The target was a pentatricopeptide repeat-containing protein from Pentapetalae.

Target sequence: MAERFLRDMIERGIEPNVVTYNVFLDGICRRASLHPEDRFERTIRNADKVFDEMSSRGIEPDVTSFSIVLHVYSRAHKPELSLDKLKQMRDRGICPTVATYTSVVKCLCSCGRLEDAEELLAEMARTGLKKKLDEESITFGSEFQNYHLKPYRR

Starting minibinder sequence: MDKEFRENIRAFIKKIQSGNPSIAEIRDILIKMSRNFTEEELREMIRELLEMLTKTADDPDDYGGDSEKVEIIMELLALLAEMLMKMREERKEQ

In silico complex, binder last:
């Protein structure tokens, strides 16, 4: 299906790009709700084919490409696929979004992998907290050490 | 675990669910409370927030954006996880 559509675009003088493939990926993931019994396994296979094809044609996946695929893996409760794809994203220098981390964390929790979720959350914190602390000229450790204990009211 | 502490955690979580406190307000409260947290208490807070996160609706049409509430929950989880890891590192050095 994707190969035929791509051929039609090329014959009409339209070059496929990352946006083209993201539209395919998005369409595949939206159709998952139409086939309840085996939708995630087939959806994963089709999404993987499109993702691999864009790479093989020299079209670099972007943050949107990874986010779509990670969302599919996470909803399918495939924590190993999610973690592997997240690693690929980071290895390519693409910064995961909060939405991407959220999807993977939800997947890990639903599969009982709470320690992996804790480590991933700490990783997210180090990248975000360092940036925020540098921007405000405040270190997280200093702020933590200086605070006086105050009971939670309510 | 202390019964009073569990009730305080649940009340705190419920406030986040029913209101929209700023990240700064939540961080300030947690940092001020952290001196008395045991590792187990910190993990329980993380568990309660993770349960709240998993109860948020999945939107199959939205891959890049989350609600502000989800972002607040994730930032809070990240802070708590960092505190947990720091606590473990300090114990390992002793």
């Amino acid at each position: 299906m994707a190969e035929r559509f791509l051929r039609d675009m090329i014959e009409r003088g339209i070059e496929p790009n990352v946006v083209t493939y993201n539209v395919f990926l998005d369409g595949i993931c939206r159709r998952a709700s139409l086939h309840p019994e085996d939708r995630f396994e087939r959806t994963i296979r089709n999404a993987d084919k499109v993702f691999d094809e864009m790479s093989s044609r020299g079209i670099e996946p972007d943050v949107t490409s990874f986010s779509i695929v990670l969302h599919v893996y996470s909803r399918a409760h495939k924590p190993e696929l999610s973690l592997d794809k997240l690693k690929q994203m980071r290895d390519r220098g693409i910064c995961p979004t909060v939405a991407t981390y959220t999807s993977v964390v939800k997947c890990l929790c639903s599969c009982g992998r709470l320690e992996d979720a804790e480590e991933l959350l700490a990783e997210m914190a180090r990248t975000g907290l360092k940036k925020k602390l540098d921007e405000e000229s405040i270190t997280f450790g200093s702020e933590f050490q200086n605070y006086h204990l105050k009971p939670y009211r309510r | 675990m202390d019964k009073e502490f569990r009730e305080n955690i649940r009340a705190f979580i419920k406030k986040i669910q029913s209101g929209n406190p700023s990240i700064a307000e939540i961080r300030d409260i947690l940092i001020k409370m952290s001196r008395n947290f045991t590792e187990e208490e910190l993990r329980e807070m993380i568990r309660e927030l993770l349960e709240m996160l998993t109860k948020t609706a999945d939107d199959p049409d939205d891959y890049g954006g989350d609600s502000e509430k989800v972002e607040i929950i994730m930032e809070l989880l990240a802070l708590l996880a960092e505190m947990l890891m720091k606590m473990r590192e300090e114990r390992k050095e002793q």

Nothing was measured experimentally; all structures and binding effects are computational predictions.

## Variant 1: F12H and R35E

F12H with R35E was predicted to leave binding essentially unchanged. Binder position 12, in helix 1, had no stable target contact with either side chain. In helix 2, R35 had only grazed target Y147, and glutamate found no partner. The pose shifted and binder T56 lost its side-chain hydrogen bond to target K106. The starting design remained the parent.

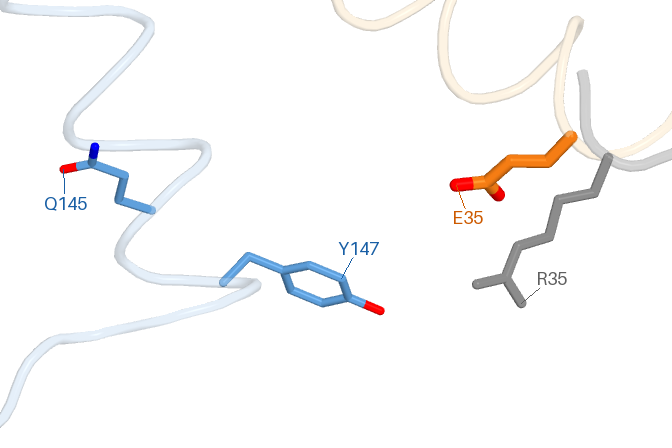
R35E with target Q145 and Y147, showing the old side chain in gray, the new in orange and target residues in blue. Here and below, any dashes link polar atoms that lie close in one sampled model; the description keeps to bonds found in a majority of the models.

## Variant 2: V70I and E71K

The V70I and E71K variant was expected to bind about as well as the parent. In helix 4, isoleucine brushed target T102 as valine had, while the charge reversal removed a marginal contact with target V98. The pose moved, again costing binder T56 its side-chain bond.

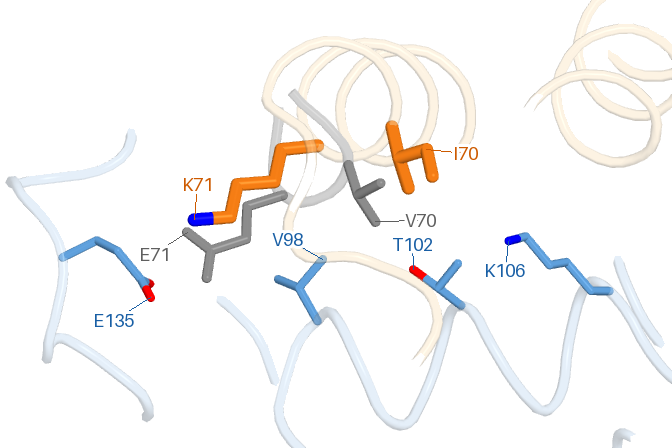
E71K and V70I with target V98, T102, K106 and E135.

## Variant 3: K32E and M85K

With K32E and M85K, computed affinity was neither raised nor lowered. Binder K32 had rested against target L149, and binder M85 against target A122. Both contacts disappeared in a shifted pose, and K85 lay near the similarly charged target R126. The contacts did not explain this tolerance.

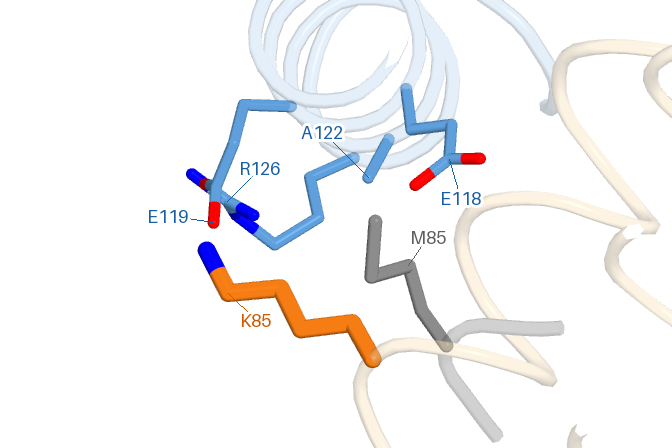
M85K with target E118, E119, A122 and R126.

## Variant 4: N36G and M74A

N36G with M74A made the modelled binder hold less tightly, and the pair was discarded. No reliable pose emerged. In the parent, N36 had no lasting contact, whereas M74 reached from helix 4 into a pocket of target V98, Y101, T102, V105, L121 and M124. Emptying that largely hydrophobic pocket was a plausible cause, although glycine could also have destabilized helix 2.

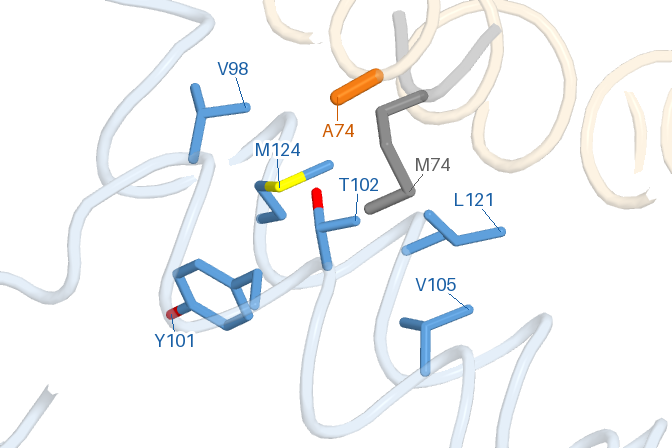
M74A with target V98, Y101, T102, V105, L121 and M124.

## Variant 5: M33Y and T54W

For M33Y with T54W, the computed verdict was neutral. Tyrosine gave up a faint contact with target L149. In helix 3, T54 had skimmed target K106 and C109; tryptophan instead lay against target S110, while binder T56 lost its side-chain bond to K106. Gain and loss may have cancelled.

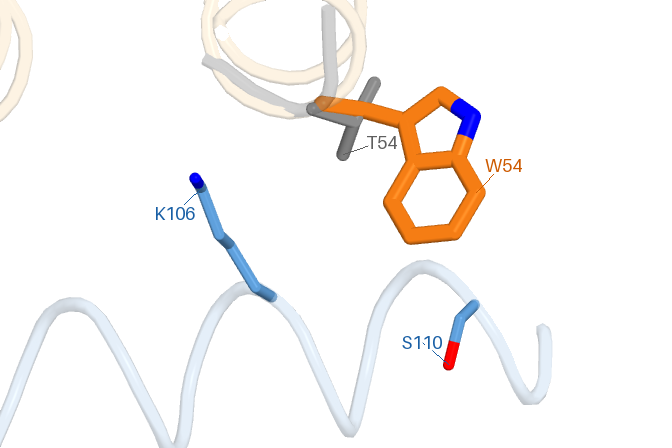
T54W with target K106 and S110, the old binder superposed on the new pose.

## Variant 6: G64L and E75I

The G64L and E75I mutant looked like an improvement in the predictions and became the parent. Loop position 64 only grazed target A99 before and after. In helix 4, E75 had lacked a stable partner, but isoleucine packed against target L129, a natural nonpolar pairing. As the pose shifted, binder I23 met target K132 and L133, and binder D59 formed a backbone hydrogen bond to target H71. The contacts pointed toward E75I, but neither mutation was tested alone.

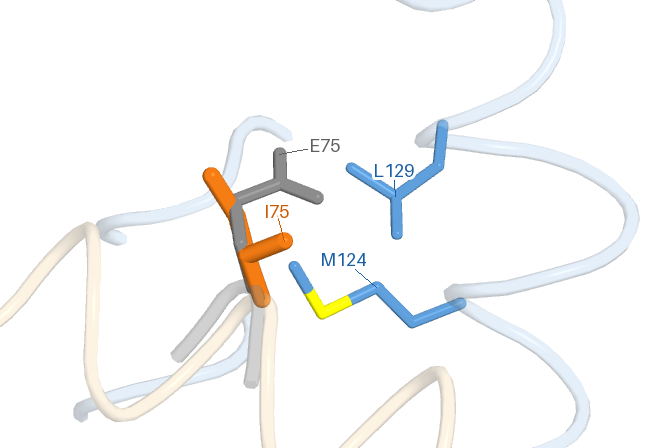
E75I with target M124 and L129.

## Variant 7: T54M

T54M was predicted to strengthen binding and was carried forward. Threonine had scarcely reached target C109, whereas methionine lay across K106, C109 and S110 on the target helix. Its long, flexible side chain probably followed this surface better than the rigid tryptophan, which had engaged only S110, albeit in an earlier parent and alongside another mutation.

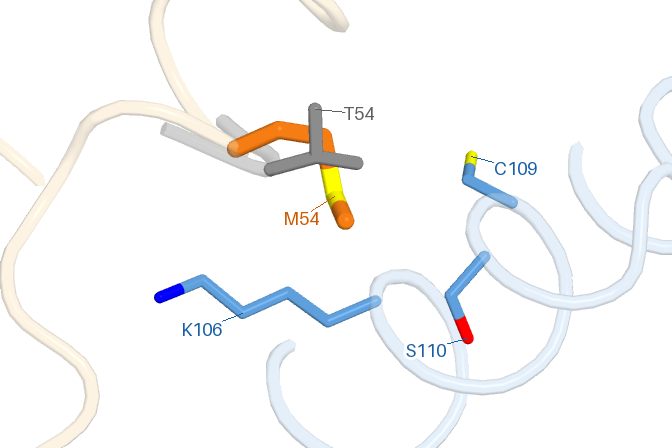
T54M with target K106, C109 and S110.

## Variant 8: T56V and D62A

The T56V and D62A variant was expected to bind about as avidly as the parent. Both mutations lay in the binder loop between helices 3 and 4. Valine lost the hydroxyl bond to target K106 but kept the backbone bond, suggesting that the hydroxyl was dispensable. Position 62 stayed peripheral, brushing target A99 and now also H71.

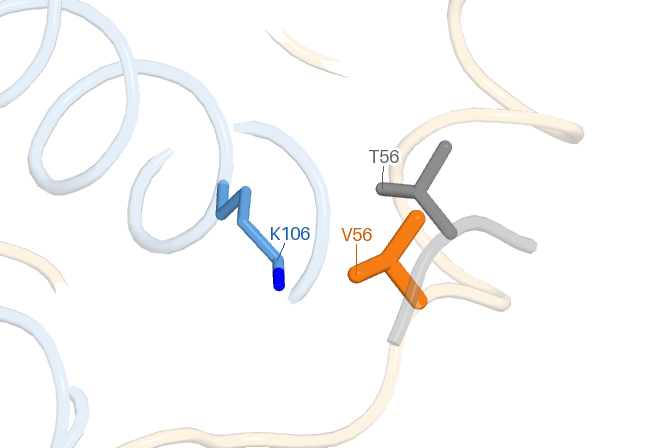
T56V with target K106.

## Variant 9: I23Y and E68I

With I23Y and E68I, predicted affinity stayed level. In helix 2, I23 had packed against target K132, L133 and F140. Tyrosine exchanged F140 for target L129 and E136, adding a hydrogen bond to K132 and a backbone bond to E136. Such bonds compete with water, which may explain the lack of gain. Binder position 68 remained unengaged.

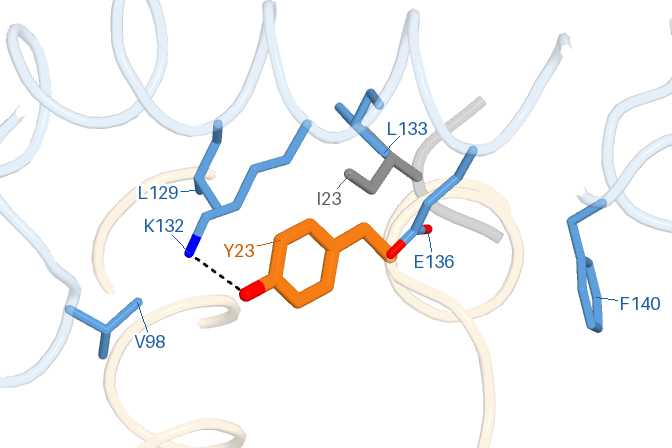
I23Y with target V98, L129, K132, L133, E136 and F140.

## Variant 10: E71D and L77H

E71D with L77H made the binder hold far less tightly in the prediction, and neither was kept. The variant could not be placed with confidence. In the parent's helix 4, E71 had contacted target V98 and F140, and L77 had met target L121. Polar histidine may have disrupted the leucine pairing, or the shorter aspartate may have fallen out of reach.

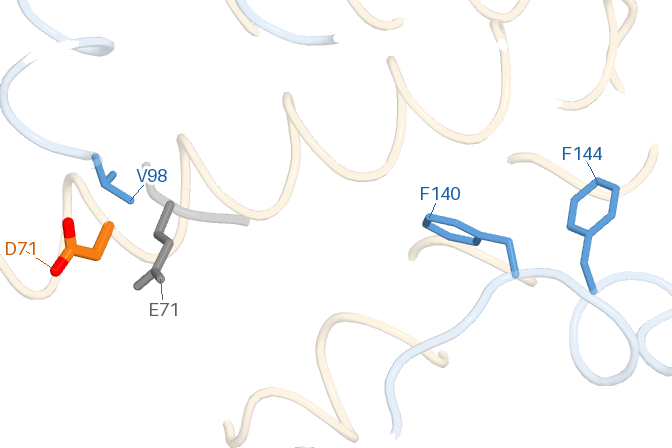
E71D with target V98, F140 and F144.

## Variant 11: V70T

V70T was computed to be neutral for binding. Threonine, close to valine in shape, kept the same light touch on target T102, so the position apparently tolerated a hydroxyl. Elsewhere, binder A24 gained a backbone hydrogen bond to target E136 without evident benefit.

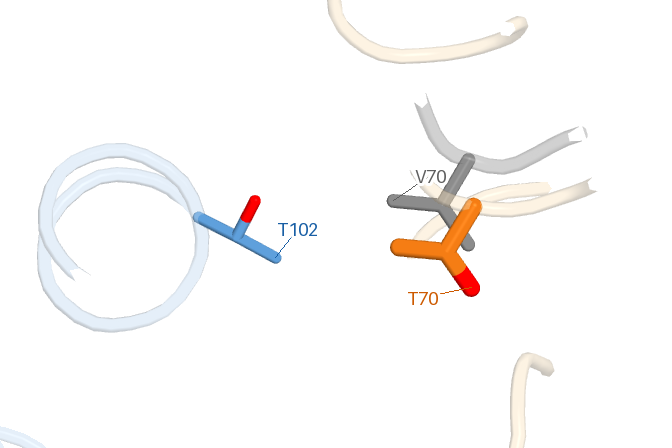
V70T with target T102.

## Variant 12: A57P and E68K

The modelled A57P and E68K mutant looked like a step forward and became the parent. Local contacts did not explain it: loop position 57 still only grazed target K106, and position 68 in helix 4 still had no steady partner. Farther away, binder D2 and F5 settled against target Y152, and binder F37 against target L149. Proline may have stiffened the loop, or lysine improved the charge balance, but their effects were not separated.

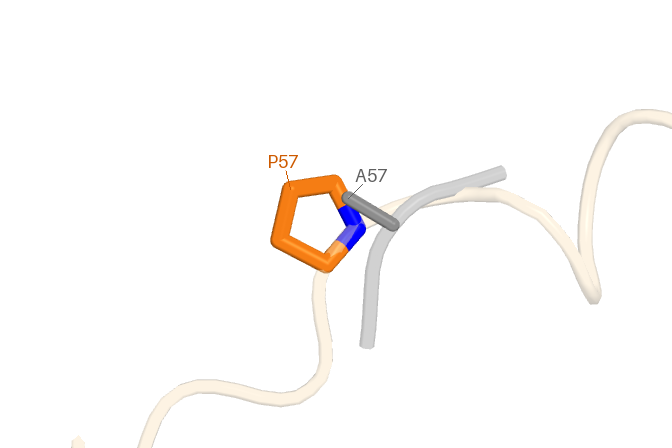
A57P, with no target residue near enough to be drawn.

## Variant 13: K32E

K32E alone was predicted to leave binding as it was. Lysine in helix 2 had only skimmed target Q145, and glutamate made no lasting contact. Binder D2 lost its packing on target Y152, and binder E41 its hydrogen bond to that residue's backbone, suggesting that neither was essential.

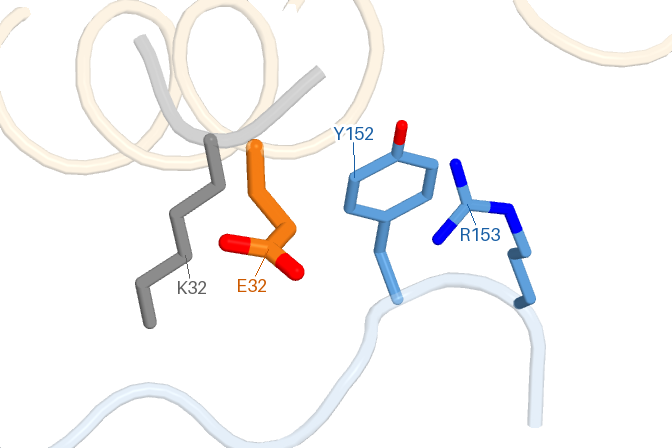
K32E with target Y152 and R153, the old binder superposed on the new pose.

## Variant 14: V70A

The V70A variant was expected to bind less avidly than the parent and was dropped. Alanine lost the slight contact with target T102. Elsewhere, binder E41 disengaged from target P151 and Y152, binder R43 lost its salt bridge to target E118, and binder D61 approached the like-charged target D26. Since isoleucine and threonine had been tolerated, a larger, beta-branched side chain here may have helped seat helix 4.

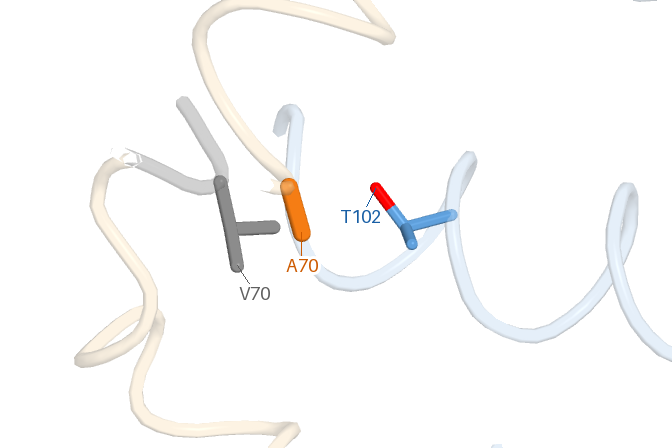
V70A with target T102.

## Variant 15: I46L and Y63A

With I46L and Y63A, computed affinity neither rose nor fell. Leucine in helix 3 firmed up a glancing contact with target E118. In the loop, alanine gave up tyrosine's hydrogen bond to target D26 and its packing against target S67, I68 and H71. New contacts, including a salt bridge from binder E41 to target R154, may have compensated, or the tyrosine mattered less than it appeared to.

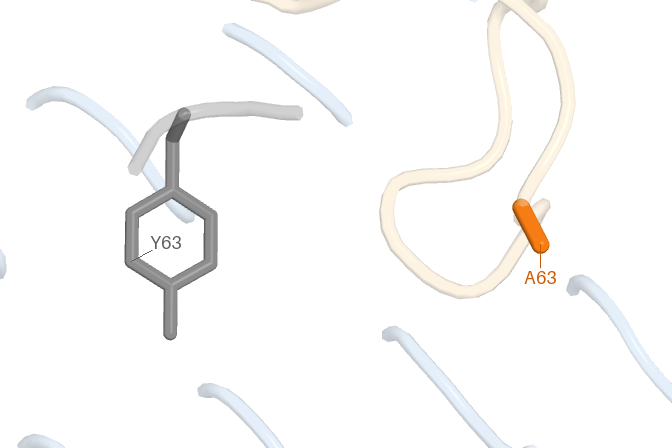
Y63A, the old binder superposed on the new pose, with no target residue near enough to be drawn.

## Variant 16: S22T and K32E

S22T with K32E left the modelled binder holding much as before. Serine, in the loop before helix 2, had brushed target E136 and F140; threonine brushed only E136. Binder position 32 again lost its faint contact with target Q145. The parent was retained.

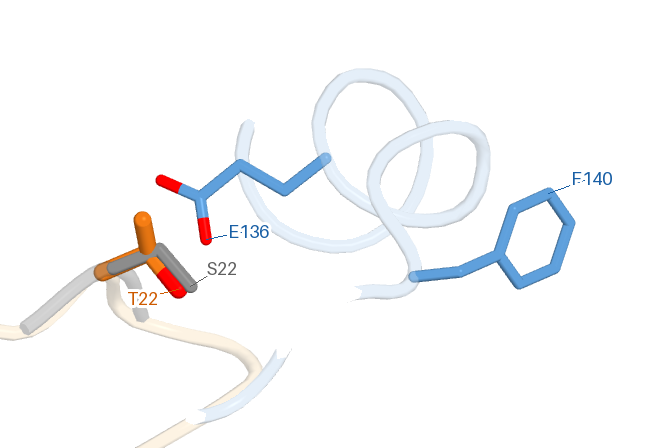
S22T with target E136 and F140.

## The resulting design

The best design carried T54M, A57P, G64L, E68K and E75I. It was predicted to bind far better than the start, with a confidently modelled interface.

Final sequence: MDKEFRENIRAFIKKIQSGNPSIAEIRDILIKMSRNFTEEELREMIRELLEMLMKTPDDPDDYLGDSKKVEIIMILLALLAEMLMKMREERKEQ

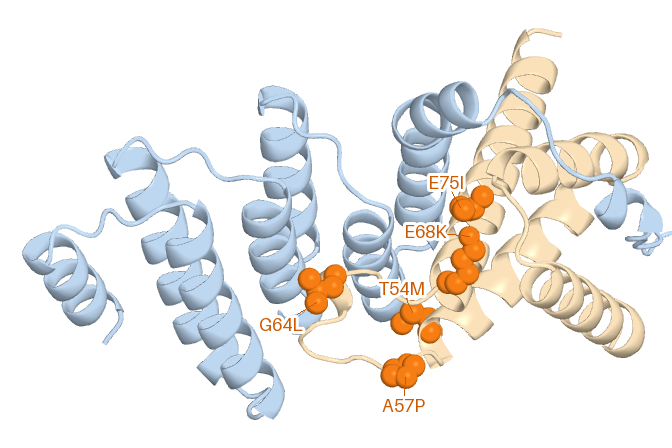
The final complex, with the target pale blue, the binder pale orange and side chains that differ from the start as orange spheres.

## What the predictions favored

The predictions favored a nonpolar face on binder helix 4: M74 in the pocket around target V105 and M124, L77 against target L121, and I75 against target L129. Each was changed only in a paired mutation, so its role was inferred. Single mutations gave firmer support for a flexible methionine at binder position 54, across target K106, C109 and S110, and for a branched side chain larger than alanine at binder position 70.

Around this core, binder R43 and R88 formed salt bridges with target E118, the loop after helix 3 made backbone hydrogen bonds to target H71, R75 and K106, and binder F5 and F37 covered the target loop from L149 to Y152. Binder P57 and K68 were favored as a pair, as were L64 and I75.

The changes to avoid were alanine at binder position 70 and the pairs N36G with M74A and E71D with L77H. Reversing the charge at binder position 32 or adding peripheral hydrogen bonds brought no predicted gain.